# A nanobody against a SnoaL-like polyketide cyclase

The chemical problem at this site is how to cover aromatic and aliphatic side chains, spread over helices, strands and loops, while accommodating the charged residues among them. Burying nonpolar surface is generally favorable, but burying a charge without a partner is costly. The target is a SnoaL-like polyketide cyclase from Bacteroidota, possibly a single domain of it, and the binder is a nanobody. All structures and binding effects here come from computation, not experiment.

Target sequence: MSNKRELDNLSPVEKVLHFWNNVWSPPYNLDLIDELMVEDFIITNSGKDIIGRDNFKAWVAGFLKTVTDSKLENLEIFESKDGTRVVSRWKFTGYHNGMFGITPNGKPIELTGTAIWEIRDNKLAHNWVERSAFEVYKQLI

Starting nanobody: EVQLVESGGGLVQAGGSLRLSCVASGITSIDAMRAWYRQPPGNERDWVATIYGSEILYADSVKGRFTVSRDNAKNTLYLQMNSLEPEDTATYYCWDEFAQIWGQGTLVTVSS

In silico complex, binder last:
């Protein structure tokens, strides 16, 4: 149950954890993207940008359909001294259900990543991420 | 908007060759992971080949017969298919990981 006042009171680290624990894991509450992120949110994935919170939300929705029983575990997380950056190492697990356009076969997957998050206007504004996507891809083809 | 358009399919006799093209429009990156897939009639879609940066991977069934190449100036990915066999009959699709999109496909029919 989101409460705008409660979400505004989360620390930078707590905002990132709330996003991961509720969007990339059960209950997969995509509406939290609207609450936690600025409208002009950007994700830069291996140097390539998806611009706009609505575009990001659609991207997340599409990805989540390709992995069943998925969850994200944060392995390490900390924020910068001025609170404007959060650094996170994470592990995403589940079962292959169409990742990368490959025919579903239920194979267990483990995707790892490292992300830097920008905080702006008390919300998440930018995510720079490097993930083991190609390594997982090679295991599935 | 980002689009992928495949072309170059057609009817060819066994042993023949075809070159497929996949033209991307909109924002794309030359180091994006792109792939060719194919869907034989009545069957599921199969992976054929992938290019990612300088790395090119091929399915065992097409190694030595198919070659992927690209023309960065035209934002085009190619699939050169040689020594075609009836089992290569399929609709061939281009896929772009960055945009998470598919083309509409181009049909290749290999007659015996």

Numbering runs sequentially along each chain, without an antibody scheme. Mutations always refer to the binder, and each mutant is built on, and compared with, the best design so far.

## CDR2 and its neighbors

Carrying Y52T, the binder is predicted to bind worse than the starting design. In CDR2, Y52 lies against the target's helical F134, and threonine probably cannot replace that ring-to-ring packing. The mutant has no reliable modelled pose, so its contacts are unknown.

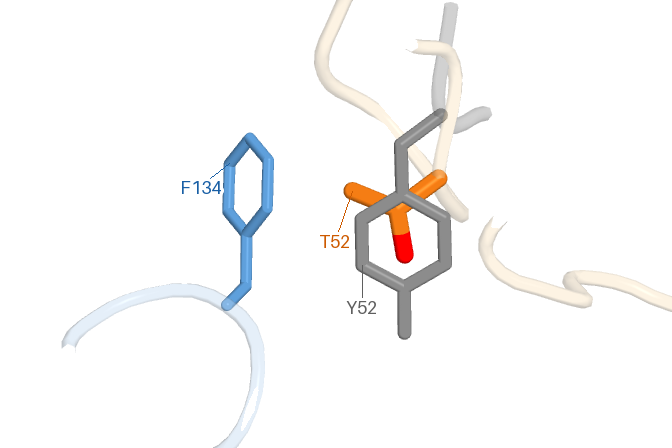
Y52T beside the target's F134, with the old side chain gray, the new one orange and target residues blue. Only one of the repeated predictions is pictured each time, with dashes for its possible hydrogen bonds; the discussion ignores those that don't recur across predictions.

In this binder, Y52V+Q100M reduces predicted binding. Position 52 again loses the ring that meets the target's F134, while CDR3 loses the glutamine resting on the target's W59. No dependable pose emerges. Valine is shaped like threonine, so the same shortfall at 52 is plausible, though the two mutations cannot be separated.

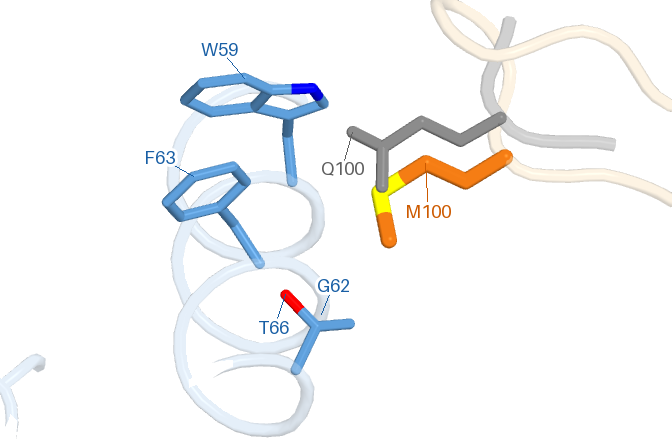
Q100M with the target's W59, G62, F63 and T66.

The T50S+F98I mutant is dropped, with weaker predicted binding. The binder's T50, in CDR2, packs against and hydrogen-bonds to the target's Y137, while F98, in CDR3, covers the target's K48 and D49. Serine lacks threonine's methyl and isoleucine lacks a flat ring. Either loss could matter, but the complex is too uncertain to tell.

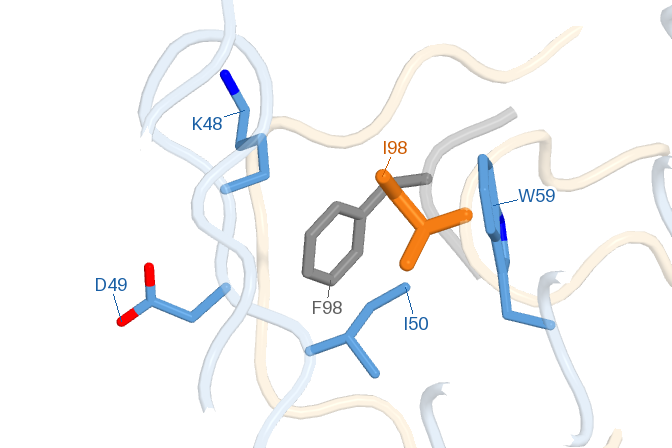
F98I with the target's K48, D49, I50 and W59.

With D31K+L57S, the binder is expected to bind less well. D31, in CDR1, only grazes the target's K48, whereas L57, in CDR2, contacts the target's F134, K138 and I141. Again the pose is unresolved. A lysine near K48 might be repelled, and serine would leave a largely nonpolar patch uncovered.

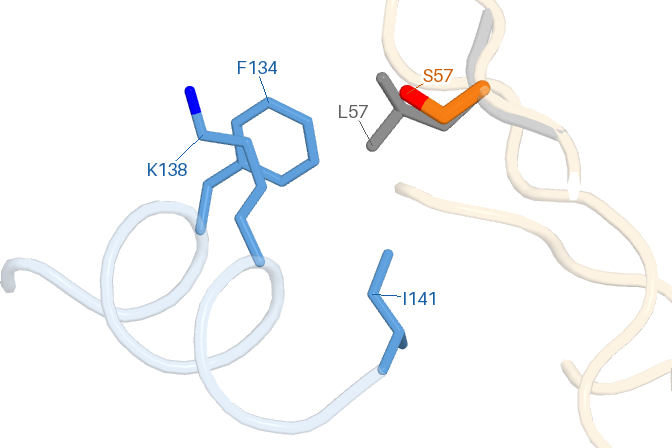
L57S, laid onto the earlier design's pose, with the target's F134, K138 and I141.

A35L lowers predicted binding. This CDR1 alanine makes only a glancing contact with the target's Y137, and the mutant cannot be placed with confidence. Leucine may simply be too large for the space, although no contact demonstrates this.

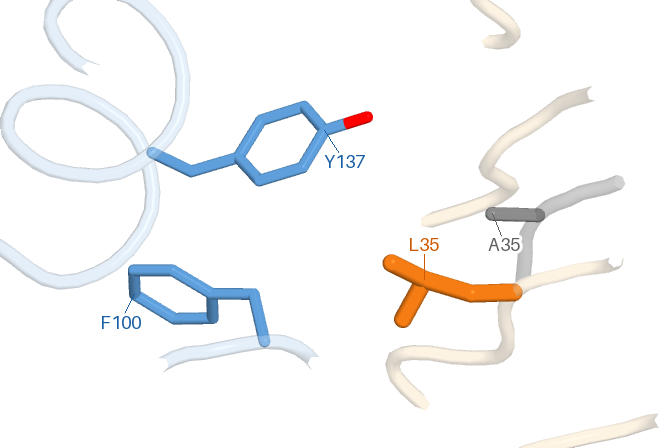
A35L with the target's F100 and Y137.

## CDR3 and CDR1 around the target's K48

The D96E+A99F mutant is a keeper, predicted to bind better, and becomes the best design so far. Neither CDR3 position had a steady target contact. E96 still has none, and F99 just brushes the target's D49 and I50. Nearby, however, the binder's F98 gains a backbone hydrogen bond to the target's W59, and Q100 now packs against the target's F63. The pair may seat the loop better, but neither mutation can be credited alone.

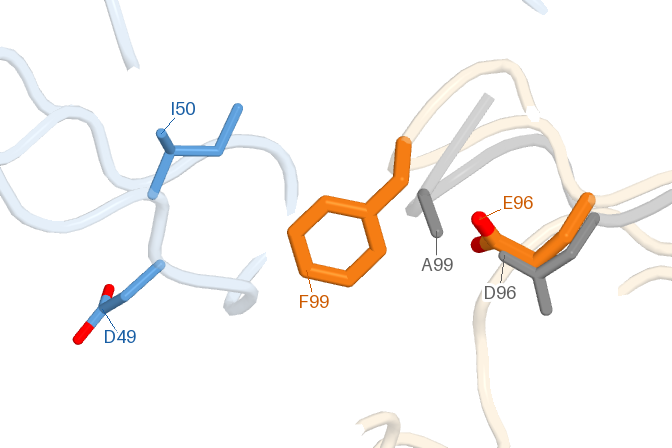
A99F and D96E with the target's D49 and I50.

Carrying D31N, the binder is predicted to bind like the best design so far, which stays unchanged. The aspartate's faint contact with the target's K48 disappears with asparagine. The charge at 31 seems to contribute little, despite the neighboring lysine.

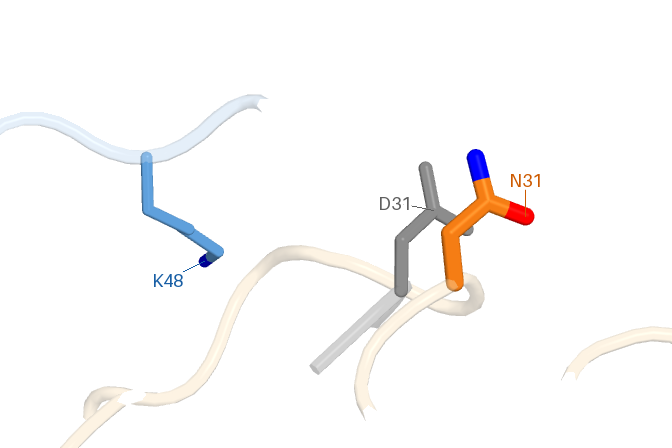
D31N beside the target's K48.

In this binder, A32G+M33I leaves predicted binding about the same and is not kept. Glycine gives up alanine's marginal contact with the target's K48. Isoleucine retains methionine's packing against the target's F134 and Y137 but no longer reaches the target's F100. This stretch of CDR1 apparently tolerates some trimming.

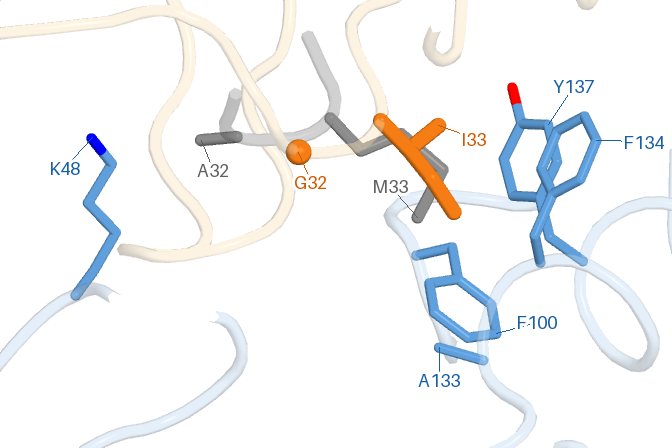
M33I and A32G with the target's K48, F100, A133, F134 and Y137.

The F98W mutant is kept, with a large gain in predicted binding. The phenylalanine had packed against the target's N45, K48, D49 and I50. Tryptophan lets go of D49, keeps the others and extends to the target's I43, W59, V129 and R131. It retains the backbone hydrogen bond to W59 and adds a hydrogen bond to the backbone of K48.

Indole offers both a broader nonpolar face and an NH donor, which probably explains why it suits this mixed surface. Elsewhere, the binder's M33, W95 and F99 gain contacts with the target's A133, Y137 and K48, respectively, while the binder's Y37 loses the target's I102.

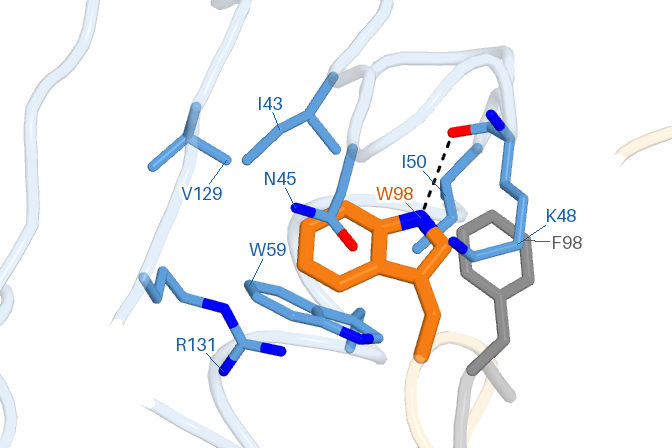
F98W with the target's I43, N45, K48, I50, W59, V129 and R131.

## The target's helices

With D31N+Q100M added, the binder is predicted to bind better, and both mutations are carried forward. Q100 had by now only a slight contact with the target's W59, whereas methionine lies across the target's W59, G62 and F63. A flexible nonpolar chain is a natural match for that aromatic helix face. N31 lightly touches the target's S46 and K48, where aspartate had no steady contact. The binder's E44 also gains a hydrogen bond to the target's T103, and M33 loses the target's F100.

Methionine is the likelier contributor, since D31N alone changed little, but that comparison predates W98. Q100M also appeared in the weaker Y52V mutant, a reminder that a pair's outcome need not apply to each member.

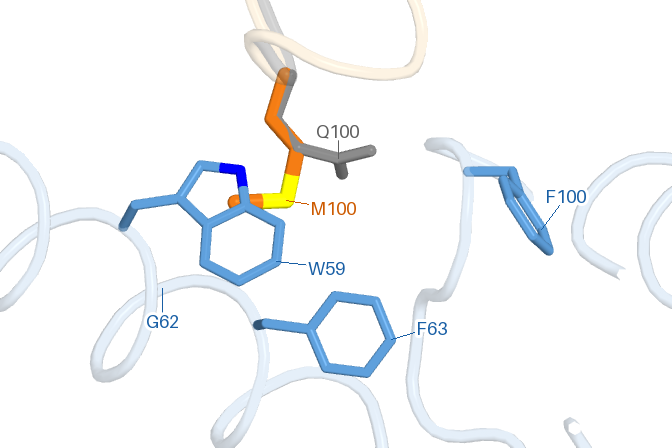
Q100M with the target's W59, G62, F63 and F100.

M33I on its own does not appreciably alter predicted binding, so methionine stays. Isoleucine holds the target's A133 and F134 but loses Y137. Meanwhile, the binder's N31 gains a backbone hydrogen bond to the target's K48, and E55 forms a salt bridge with the target's K138. These changes may offset one another, and as before, either hydrophobic side chain seems adequate at 33.

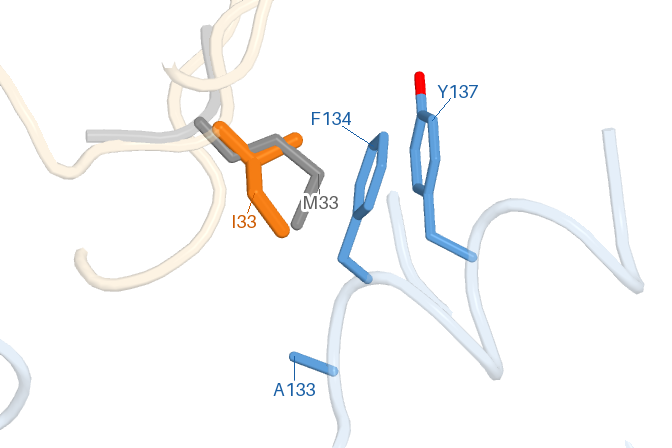
M33I with the target's A133, F134 and Y137.

## The charged residues and their surroundings

The E97F+F99V mutant is dropped, with far weaker predicted binding. In CDR3, E97 packs against the target's F100 and forms a salt bridge with the target's R131. Phenylalanine keeps the packing and adds the target's Y137, but cannot pair with the arginine. Valine at 99 loses all of the ring's contacts with the target's K48, D49 and I50. Elsewhere, the binder's L57 loses the target's I141, Y37 regains I102, and W95 hydrogen-bonds to the backbone of the target's F100. The lost salt bridge and the lost ring are both plausible causes.

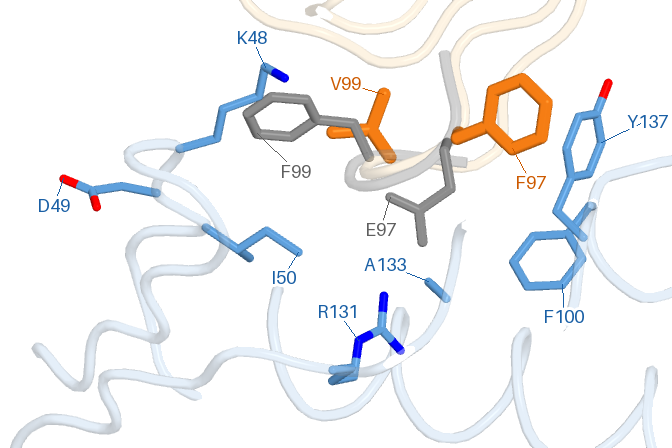
E97F and F99V with the target's K48, D49, I50, F100, R131, A133 and Y137.

Carrying S29D+E55Y, the binder is predicted to bind far worse than the best design so far. S29, in CDR1, hydrogen-bonds to the backbone of the target's S46 and packs against K48. Aspartate loses that bond and scarcely meets the lysine, despite its opposite charge. In CDR2, tyrosine makes less contact with the target's F134 than E55 did. The binder's E44, L57 and F99 also lose their contacts with the target's T103, K138 and D49, respectively. Such scattered losses suggest a shift in seating, which either mutation could cause.

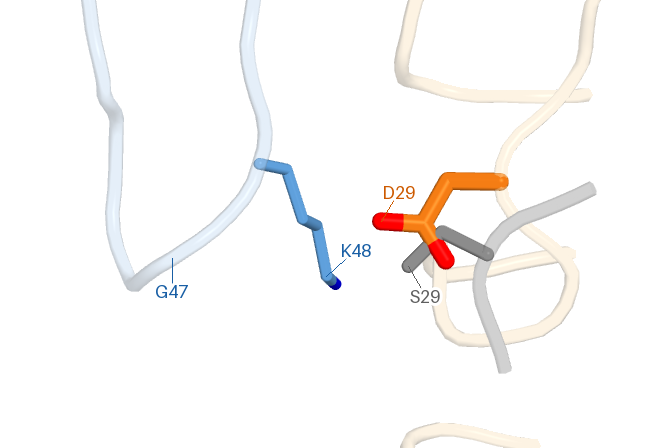
S29D with the target's G47 and K48, the old binder laid onto the new pose.

In this binder, F99Y makes little difference to predicted binding and is not adopted. Tyrosine still covers the target's K48 and I50, and exchanges packing on D49 for a hydrogen bond to its backbone. The ring seems to be the useful part, with the new bond perhaps only repaying the cost of desolvating the hydroxyl.

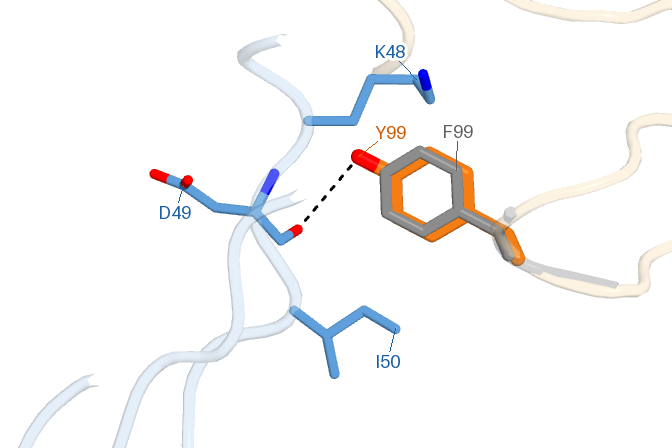
F99Y with the target's K48, D49 and I50.

The E97D+F99M mutant is set aside, with much weaker predicted binding. Aspartate preserves both the salt bridge to the target's R131 and the packing against the target's F100, and the binder's M33 regains that phenylalanine. Methionine at 99 keeps the target's I50 but loses K48 and D49. The missing ring is thus a suspect, although the shorter acid could also strain the loop. The contacts alone hardly explain so large a drop.

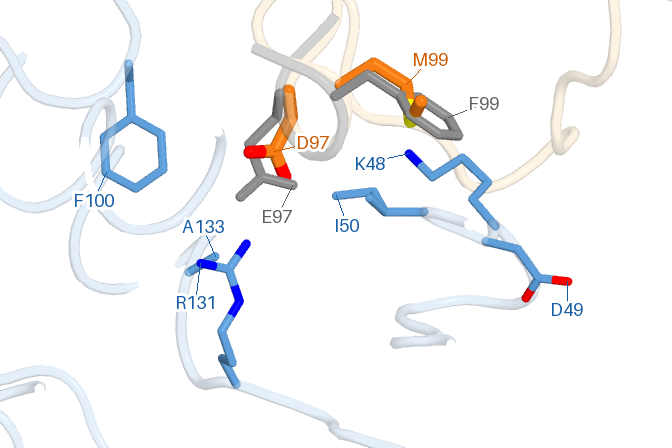
F99M and E97D with the target's K48, D49, I50, F100, R131 and A133.

## The whole interface

The best design overall carries D31N+D96E+F98W+A99F+Q100M. It is predicted to bind far better than the starting nanobody, with a confidently modelled interface.

Final sequence: EVQLVESGGGLVQAGGSLRLSCVASGITSINAMRAWYRQPPGNERDWVATIYGSEILYADSVKGRFTVSRDNAKNTLYLQMNSLEPEDTATYYCWEEWFMIWGQGTLVTVSS

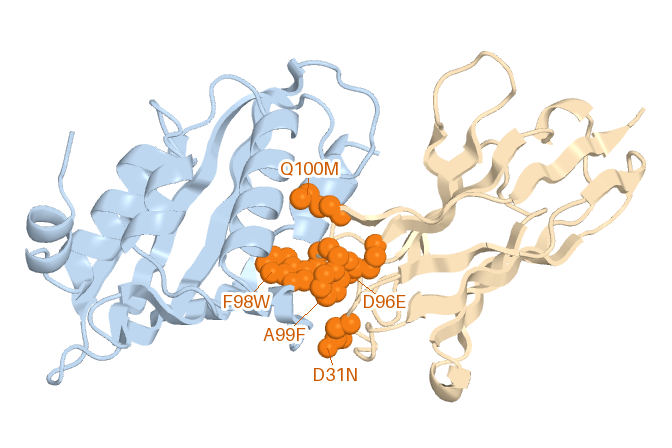
The final complex, with the target pale blue, the binder pale orange and side chains that differ from the start as orange spheres.

The predictions favor a CDR3 rich in large hydrophobic side chains. The clearest preference is tryptophan at 98, spanning the target's strands and W59 while hydrogen-bonding to the backbone of K48. They also favor phenylalanine or tyrosine at 99 over the target's K48 to I50, methionine at 100 against the target's W59 to F63, and glutamate at 97 opposite the target's R131. These last three preferences rest largely on paired mutations.

Around the target's F134 and Y137, the favored design keeps the binder's Y52, T50 and L57 and a small residue at 35, with methionine or isoleucine at 33. The framework residues Y37, E44 and W47 provide modelled hydrogen bonds, though none is tested by mutation.

The predictions argue against threonine at 52 and leucine at 35. Less certainly, because the evidence comes from pairs, they disfavor removing the rings at 98 and 99, shrinking 50 or 57, replacing E97, and introducing D29, K31 or Y55.